Student: A phenylalanine in a loop of this phage lysozyme from Enterobacterales catches my eye, because so much of the starting nanobody gathers around it.

The target is: MCATPEIWAAMKVCNGPRQDILISMAYQMGVKGLAKFANTLAFITAGNYTGAAAGMLTSTWAQQTPARAKRHAEVMRTGSFVAYQSVF

The starting binder is: EVQVVESGGGLVQPGGSLRLSCAASGFSFSFDESFMAWYRQAPGNQHERVAIISFRGSTEYRDSVKGRFTISRDNAKNTGYLQMNSLKSEDTAVYYCATIAQPDPNSDELFVYWGQGTQVTVSS

Predicted starting complex, target first:
Amino acid sequence: MCATPEIWAAMKVCNGPRQDILISMAYQMGVKGLAKFANTLAFITAGNYTGAAAGMLTSTWAQQTPARAKRHAEVMRTGSFVAYQSVF
Amino acid sequence: EVQVVESGGGLVQPGGSLRLSCAASGFSFSFDESFMAWYRQAPGNQHERVAIISFRGSTEYRDSVKGRFTISRDNAKNTGYLQMNSLKSEDTAVYYCATIAQPDPNSDELFVYWGQGTQVTVSS
């Protein structure tokens, strides 16, 4: 994935589950689409995962695929796959 | 159409090992759009997630199995595995594989496919 400096900075501080979410978003919207989440990426880089998750949920992306966005935001907030436990 | 089939269960002594397999078929999506998870249910208990593996290979385990169980996947074979080592009597349960798929990331639909289960019995 050919990423911007801001995406790389965010990826560096993320654990596996959070990295998975960023990659999943890039597969959905492309690297350019993910790069538009500048405030979210800055929150991630600063270690403010709660702020990042909140920012993700205020996006047009969250309005278009709200259940997917909710699951992704919860993984971002918690750093874990607990959001996928309830799908059973 | 979509099928998930577990195998590899059986009877083992405490301290023994088993390897469960989960073969998924009947759908076409990339590994980037799926998770595989193992759940178990003992008589009288609610079923519980044992392990999950993401499309990239990120894993999480229930605390009681950490260090003893290893989940893995082979995306070319559309198959997941649960290697269970150092088995204890409390691991006795029916083990279920689940595949979680979102075939279209621009659709909000999430599909969960369950296998029928494989019995694991740990007894001296």

How do they meet?

Tutor: All structures and binding outcomes here are computed predictions, not measurements. Your residue is target Phe81, surrounded by binder Phe35, Ile52, Ser54, Ser58 and Glu60. CDR2 also meets target Asp20, CDR1 reaches Tyr27, and CDR3 covers Arg68, Val87 and Phe88. Numbering is sequential, without an antibody scheme. Each step mutates the best design so far, the template.

Student: Binder Glu60 rests against target Ser80 and Phe81 and hydrogen bonds to the Phe81 backbone. What does p.Glu60Leu do?

Tutor: It is predicted to be severely damaging, so the template stays. No reliable binding arrangement emerges. Leucine's side chain cannot hydrogen bond, which suggests that the polar link matters even beside an aromatic ring.

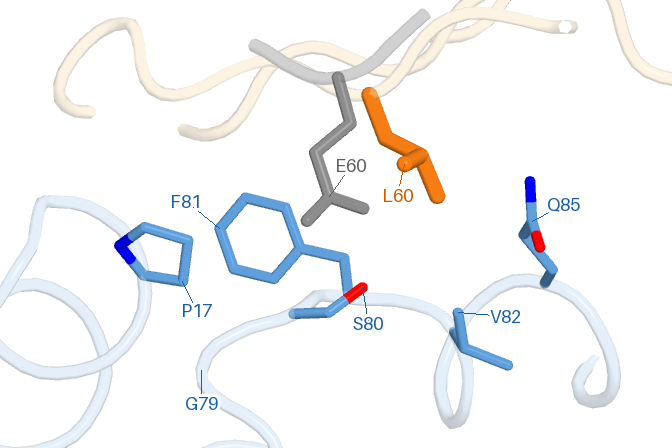
The site of p.Glu60Leu near target Ser80 and Phe81, with the old side chain gray, the new one orange and target residues blue. Throughout, dashed lines are the polar contacts of just the one model drawn; only those that persist from model to model count as bonds in the text.

Student: And p.Pro105Asp? This CDR3 proline lies against target Gln28 and bonds to it through its backbone.

Tutor: The modelled interaction gets weaker, and proline is kept. Aspartate only grazes target Gln28 and Arg68, while binder Gln102 loses its hydrogen bond to Arg68. Proline may hold the loop in a useful shape.

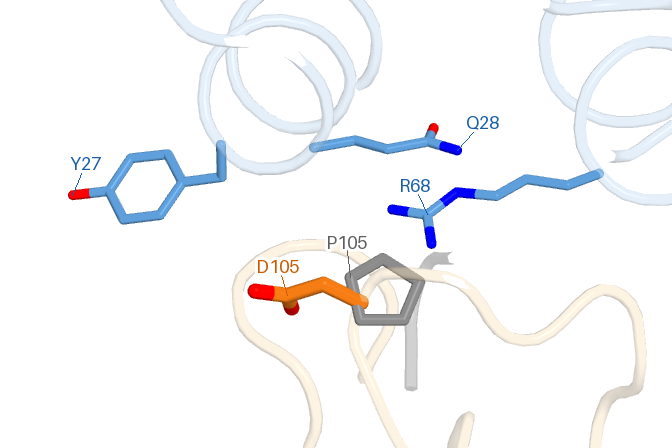
The mutation p.Pro105Asp beside target Tyr27, Gln28 and Arg68.

Student: Binder Arg56 forms a salt bridge with target Asp20, hydrogen bonds to Gln19 and touches Ile23. What about p.Arg56Ser?

Tutor: It is predicted to be tolerated, without a gain, so it is not adopted. Serine hydrogen bonds to Asp20, and binder Glu33 picks up target Ser24 and Arg68. These contacts may offset the loss of arginine.

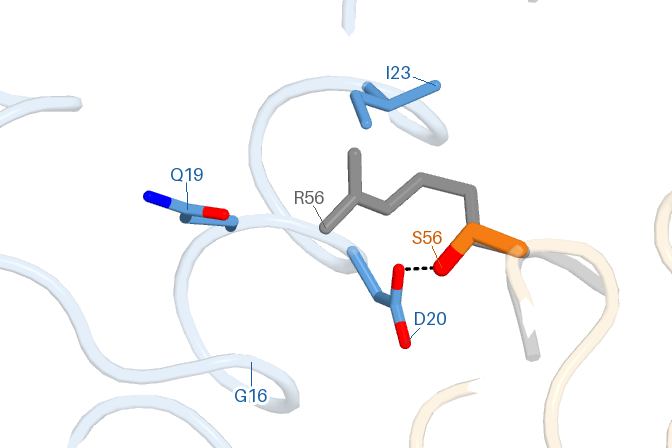
The mutation p.Arg56Ser beside target Gln19, Asp20 and Ile23.

Student: How does p.Phe35Leu/p.Glu60Asp/p.Ala101Gly/p.Gln102Pro fare? Besides Glu60, it changes Phe35, against target Phe81 and Tyr84; Gln102, bonded to target Arg68 and Arg71; and Ala101, which has no steady contact.

Tutor: The combination is expected to reduce affinity and is dropped. Leu35 keeps both aromatic partners, and Asp60 keeps the backbone bond but loses target Ser80. Pro102 merely brushes Arg68. Elsewhere, binder Leu110 leaves target Val87, although binder Glu33 gains a salt bridge to Arg68. No single mutation can be blamed.

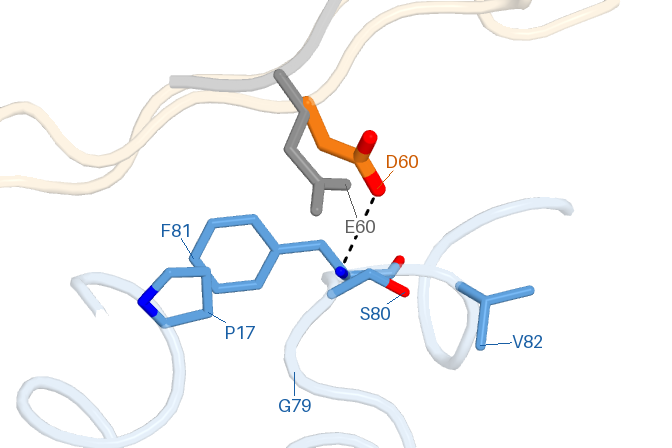
The mutation p.Glu60Asp beside target Ser80 and Phe81.

Student: Phe31 in CDR1 has no steady target contact. What happens with p.Phe31Pro?

Tutor: This is predicted to be advantageous and becomes the template. Pro31 settles against target Tyr27. Binder Asp32 and Glu33 both gain salt bridges to target Arg68, and Asp32 bonds to target Ser24. In exchange, binder Gln102 loses its bond to Arg68 and binder Phe55 its contact with Asp20. Proline restricts the backbone, so it plausibly positions its acidic neighbours toward the arginine.

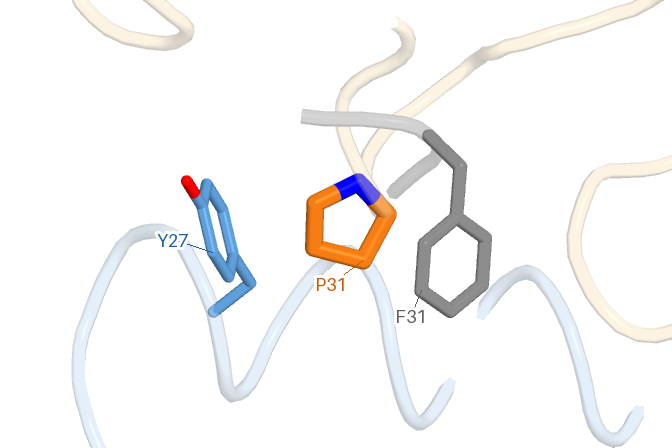
The mutation p.Phe31Pro beside target Tyr27.

Student: Consider p.Pro31Phe/p.Phe35Tyr/p.Ala98Ile/p.Asp108His. Pro31 and Phe35 have their aromatic partners, and Ala98 touches target Phe88. Asp108 sits against target Thr65, Pro66 and Ala67, bonding to the backbone of Ala67 and Arg68.

Tutor: The modelled interaction gets much weaker, and the template stands. Positions 31, 35 and 98 keep their partners, with Ile98 adding target Val87, but His108 retains only Thr65. Aspartate suits the exposed backbone amides at the start of a helix, so losing it is a plausible cost. However, this step also undoes the helpful proline, and the effects cannot be separated.

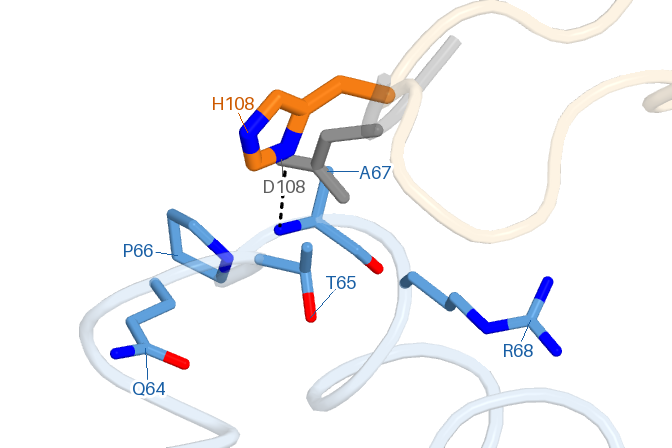
The mutation p.Asp108His beside target Thr65, Pro66, Ala67 and Arg68.

Student: What of p.Ser34Asn/p.Gln102Pro/p.Asp104Ser/p.Asn106Gly? Ser34 and Asp104 lack steady contacts, Gln102 now only skims target Arg68 and Arg71, and Asn106 hydrogen bonds to target Gln28.

Tutor: Together they are expected to enhance affinity, and all four join Pro31 in the template. The new residues touch the target lightly at most, so their own contacts do not explain the gain. Binder Asp108 adds a backbone hydrogen bond to target Arg71, while target Phe88 trades binder Ala37, Ala98 and Ile100 for His47. CDR3 may be settling differently. Notice that p.Gln102Pro also appears in an earlier, damaging combination: a group's result says little about one member.

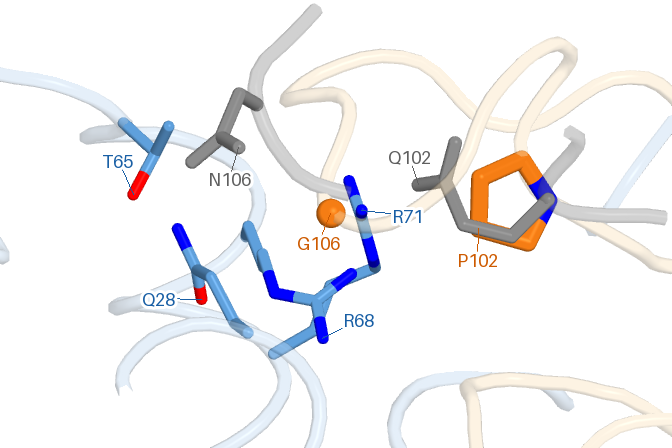
The mutations p.Asn106Gly and p.Gln102Pro beside target Gln28, Thr65, Arg68 and Arg71.

Student: Then comes p.Asp32Asn/p.Ile52Arg/p.Phe55His/p.Ile100Asp. On the target, Asp32 meets Ser24, Tyr27 and Arg68; Ile52 meets Phe81; Phe55 meets Asp20 and Ile23; and Ile100 meets Val87.

Tutor: A large loss of affinity is predicted, so none is kept. The binder has no dependable placement. The likely trouble is putting charges against hydrophobic Phe81 and Val87 while removing a charge that pairs with Arg68, though each share is unknown.

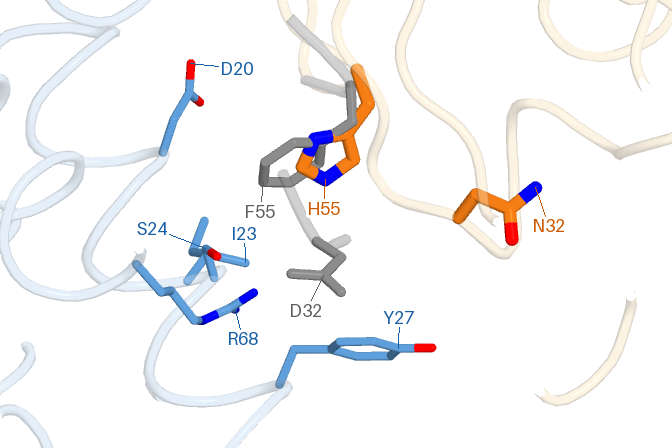
The mutations p.Asp32Asn and p.Phe55His, laid onto the earlier design's pose, beside target Asp20, Ile23, Ser24, Tyr27 and Arg68.

Student: What does p.Phe35Leu do alone, where the ring lies against target Phe81 and Tyr84?

Tutor: Predicted binding is about the same, and the template keeps phenylalanine. Leucine reaches both partners, and binder Ala37 and Ala98 replace His47 against target Phe88. Hydrophobic contact here apparently does not require a ring.

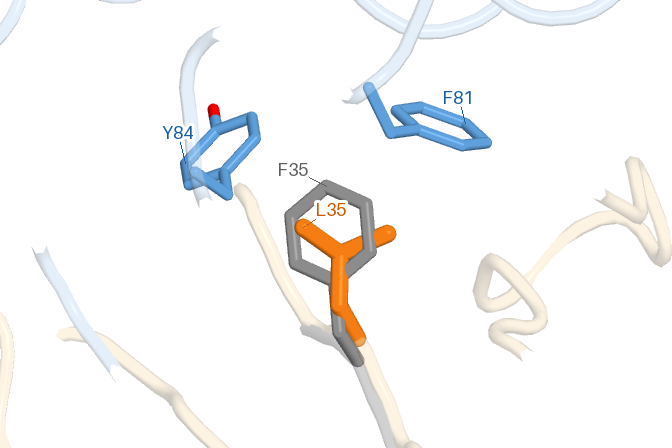
The mutation p.Phe35Leu beside target Phe81 and Tyr84.

Student: And p.Asp32Phe/p.Arg56Lys/p.Ser58Tyr/p.Asp108Tyr? Both aspartates engage target Arg68, Arg56 pairs with target Asp20, and Ser58 bonds to Asp20 while touching target Gly16 and Phe81.

Tutor: This set is predicted to be highly damaging and is discarded. With no trustworthy complex, new contacts cannot be read. Three small polar residues become bulky aromatics, which probably removes hydrogen bonds and crowds the interface.

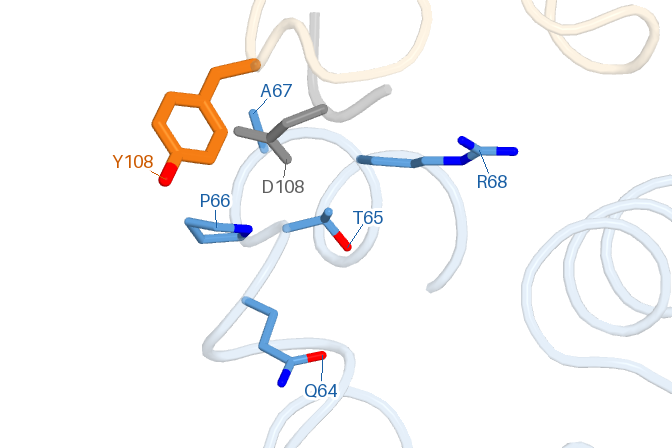
The mutation p.Asp108Tyr beside target Thr65, Ala67 and Arg68.

Student: Binder Ile100 leans on target Val87. How about p.Ile100Val?

Tutor: The modelled interaction holds level, so isoleucine stays. Valine touches both Val87 and Phe88, and binder Ala37, Ile52 and Ala98 also reach Phe88 as His47 leaves it. This hydrophobic patch seems to allow several comparable arrangements.

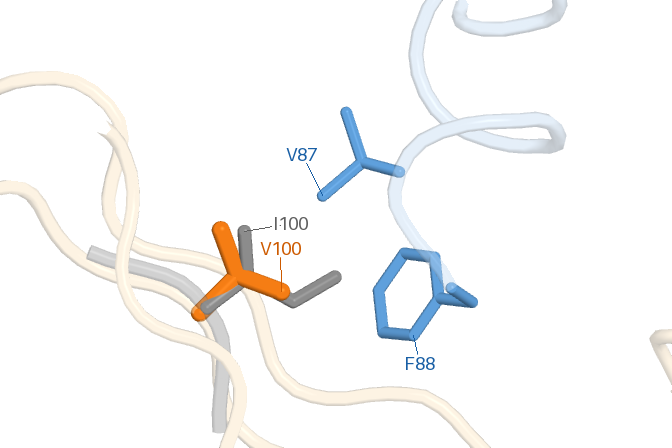
The mutation p.Ile100Val beside target Val87 and Phe88.

Student: What follows from p.Ser30His/p.Phe35Ile/p.Arg56Gly/p.Val112Leu? On the target, Ser30 grazes Tyr27, Phe35 contacts Phe81 and Tyr84, Arg56 holds Gln19, Asp20 and Ile23, and Val112 touches Val87.

Tutor: Affinity is expected to fall sharply, leaving the template as it is. No convincing bound structure appears. Glycine lacks the side chain bond to Asp20 that arginine and serine offer, and altered shapes at 35 and 112 might fit poorly. These remain guesses, since none is tested alone.

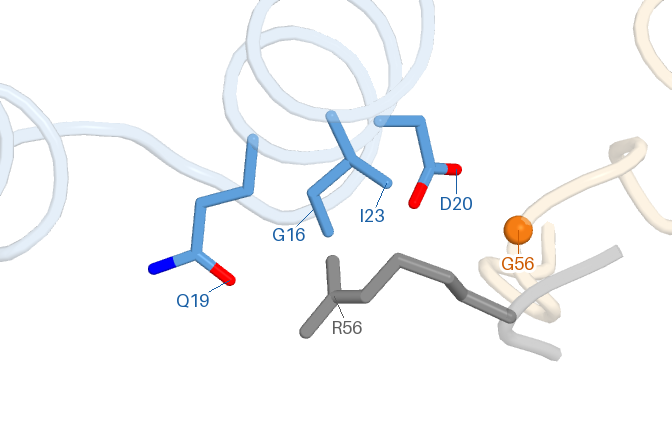
The mutation p.Arg56Gly beside target Gln19, Asp20 and Ile23.

Student: Binder Glu109 hardly reaches target Arg71. What does p.Glu109Leu change?

Tutor: It is predicted to be neutral and is not carried forward. Leucine is just as marginal to Arg71, suggesting that this charge contributes little.

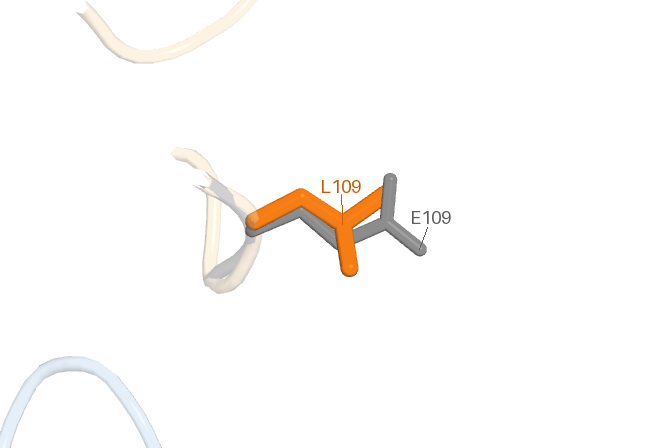
A close view of p.Glu109Leu.

Student: And p.Ser107Gly, where serine lightly touches target Arg68 and Arg71?

Tutor: Expected affinity is essentially unchanged, as is the template. Glycine brushes the same pair, so the hydroxyl seems dispensable.

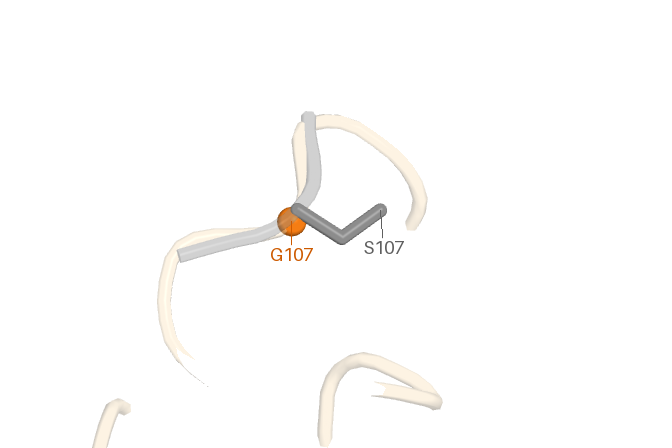
A close view of p.Ser107Gly.

Student: Binder Phe55 covers target Asp20 and Ile23. What about p.Phe55Met?

Tutor: The swap is predicted to be tolerated, though it is not adopted. Methionine makes no steady target contact, which suggests that the ring's contacts are worth little.

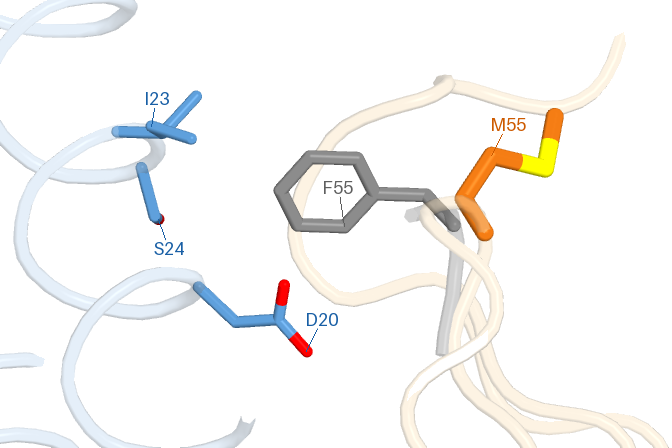
The mutation p.Phe55Met beside target Asp20, Ile23 and Ser24.

Student: What does p.Ser30Leu do, given serine's glancing contact with target Tyr27?

Tutor: The modelled interaction gets neither appreciably stronger nor weaker, and serine remains. Leucine finds no lasting partner, probably because this position lies at the rim.

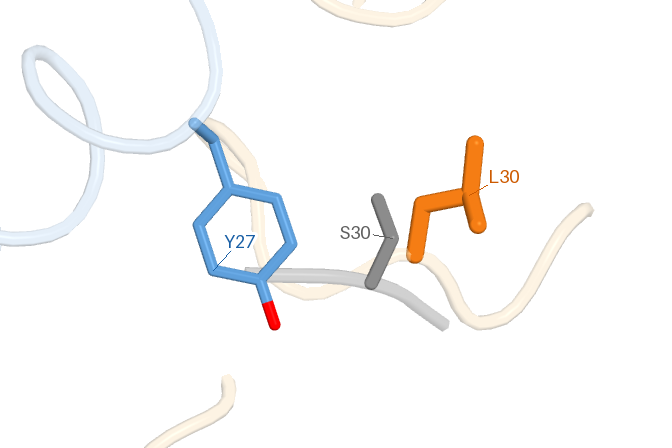
The mutation p.Ser30Leu beside target Tyr27.

Student: Which design comes out best overall?

Tutor: The template carrying p.Phe31Pro/p.Ser34Asn/p.Gln102Pro/p.Asp104Ser/p.Asn106Gly. It is predicted to bind far better than the start, with a confidently modelled interface.

Its sequence is: EVQVVESGGGLVQPGGSLRLSCAASGFSFSPDENFMAWYRQAPGNQHERVAIISFRGSTEYRDSVKGRFTISRDNAKNTGYLQMNSLKSEDTAVYYCATIAPPSPGSDELFVYWGQGTQVTVSS

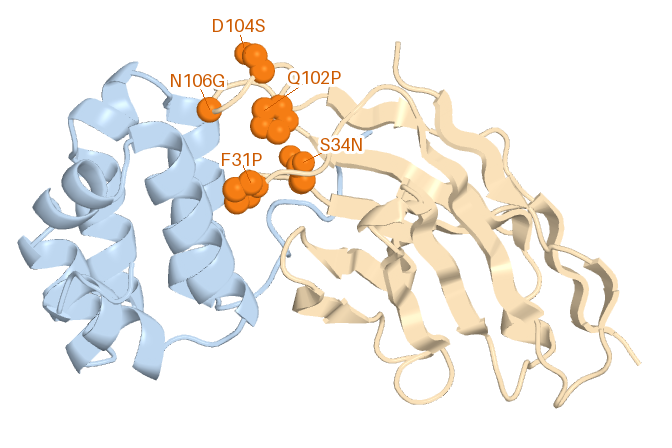
The whole final complex, with the target pale blue, the binder pale orange and side chains that differ from the start as orange spheres.

Student: So what does this target want from a binder?

Tutor: The predictions favor hydrophobic side chains at binder 35 and 52 around target Phe81, with phenylalanine or leucine serving at 35, and a hydrogen bonding residue such as Glu60 for its backbone. Target Val87 and Phe88 take a largely nonpolar surface from binder Tyr39, Val112, Trp114 and isoleucine or valine at 100. Target Asp20 is met by hydrogen bond donors: binder Ser54, Ser58 and arginine or serine at 56.

Around target Arg68 and Arg71, they favor binder Asp32 and Glu33 beside Pro31, with Asp108 at the start of the target helix. In CDR3, they favor keeping Pro105 and taking Pro102, Ser104 and Gly106 as a group with CDR1's Asn34. Binder positions 30, 55, 107 and 109 each accept the single mutation tried.

They disfavor leucine at 60 and aspartate at 105. On the less certain evidence of combined mutations, also avoid charges against the hydrophobic patches and bulky rings in place of the small polar residues at 32, 58 and 108.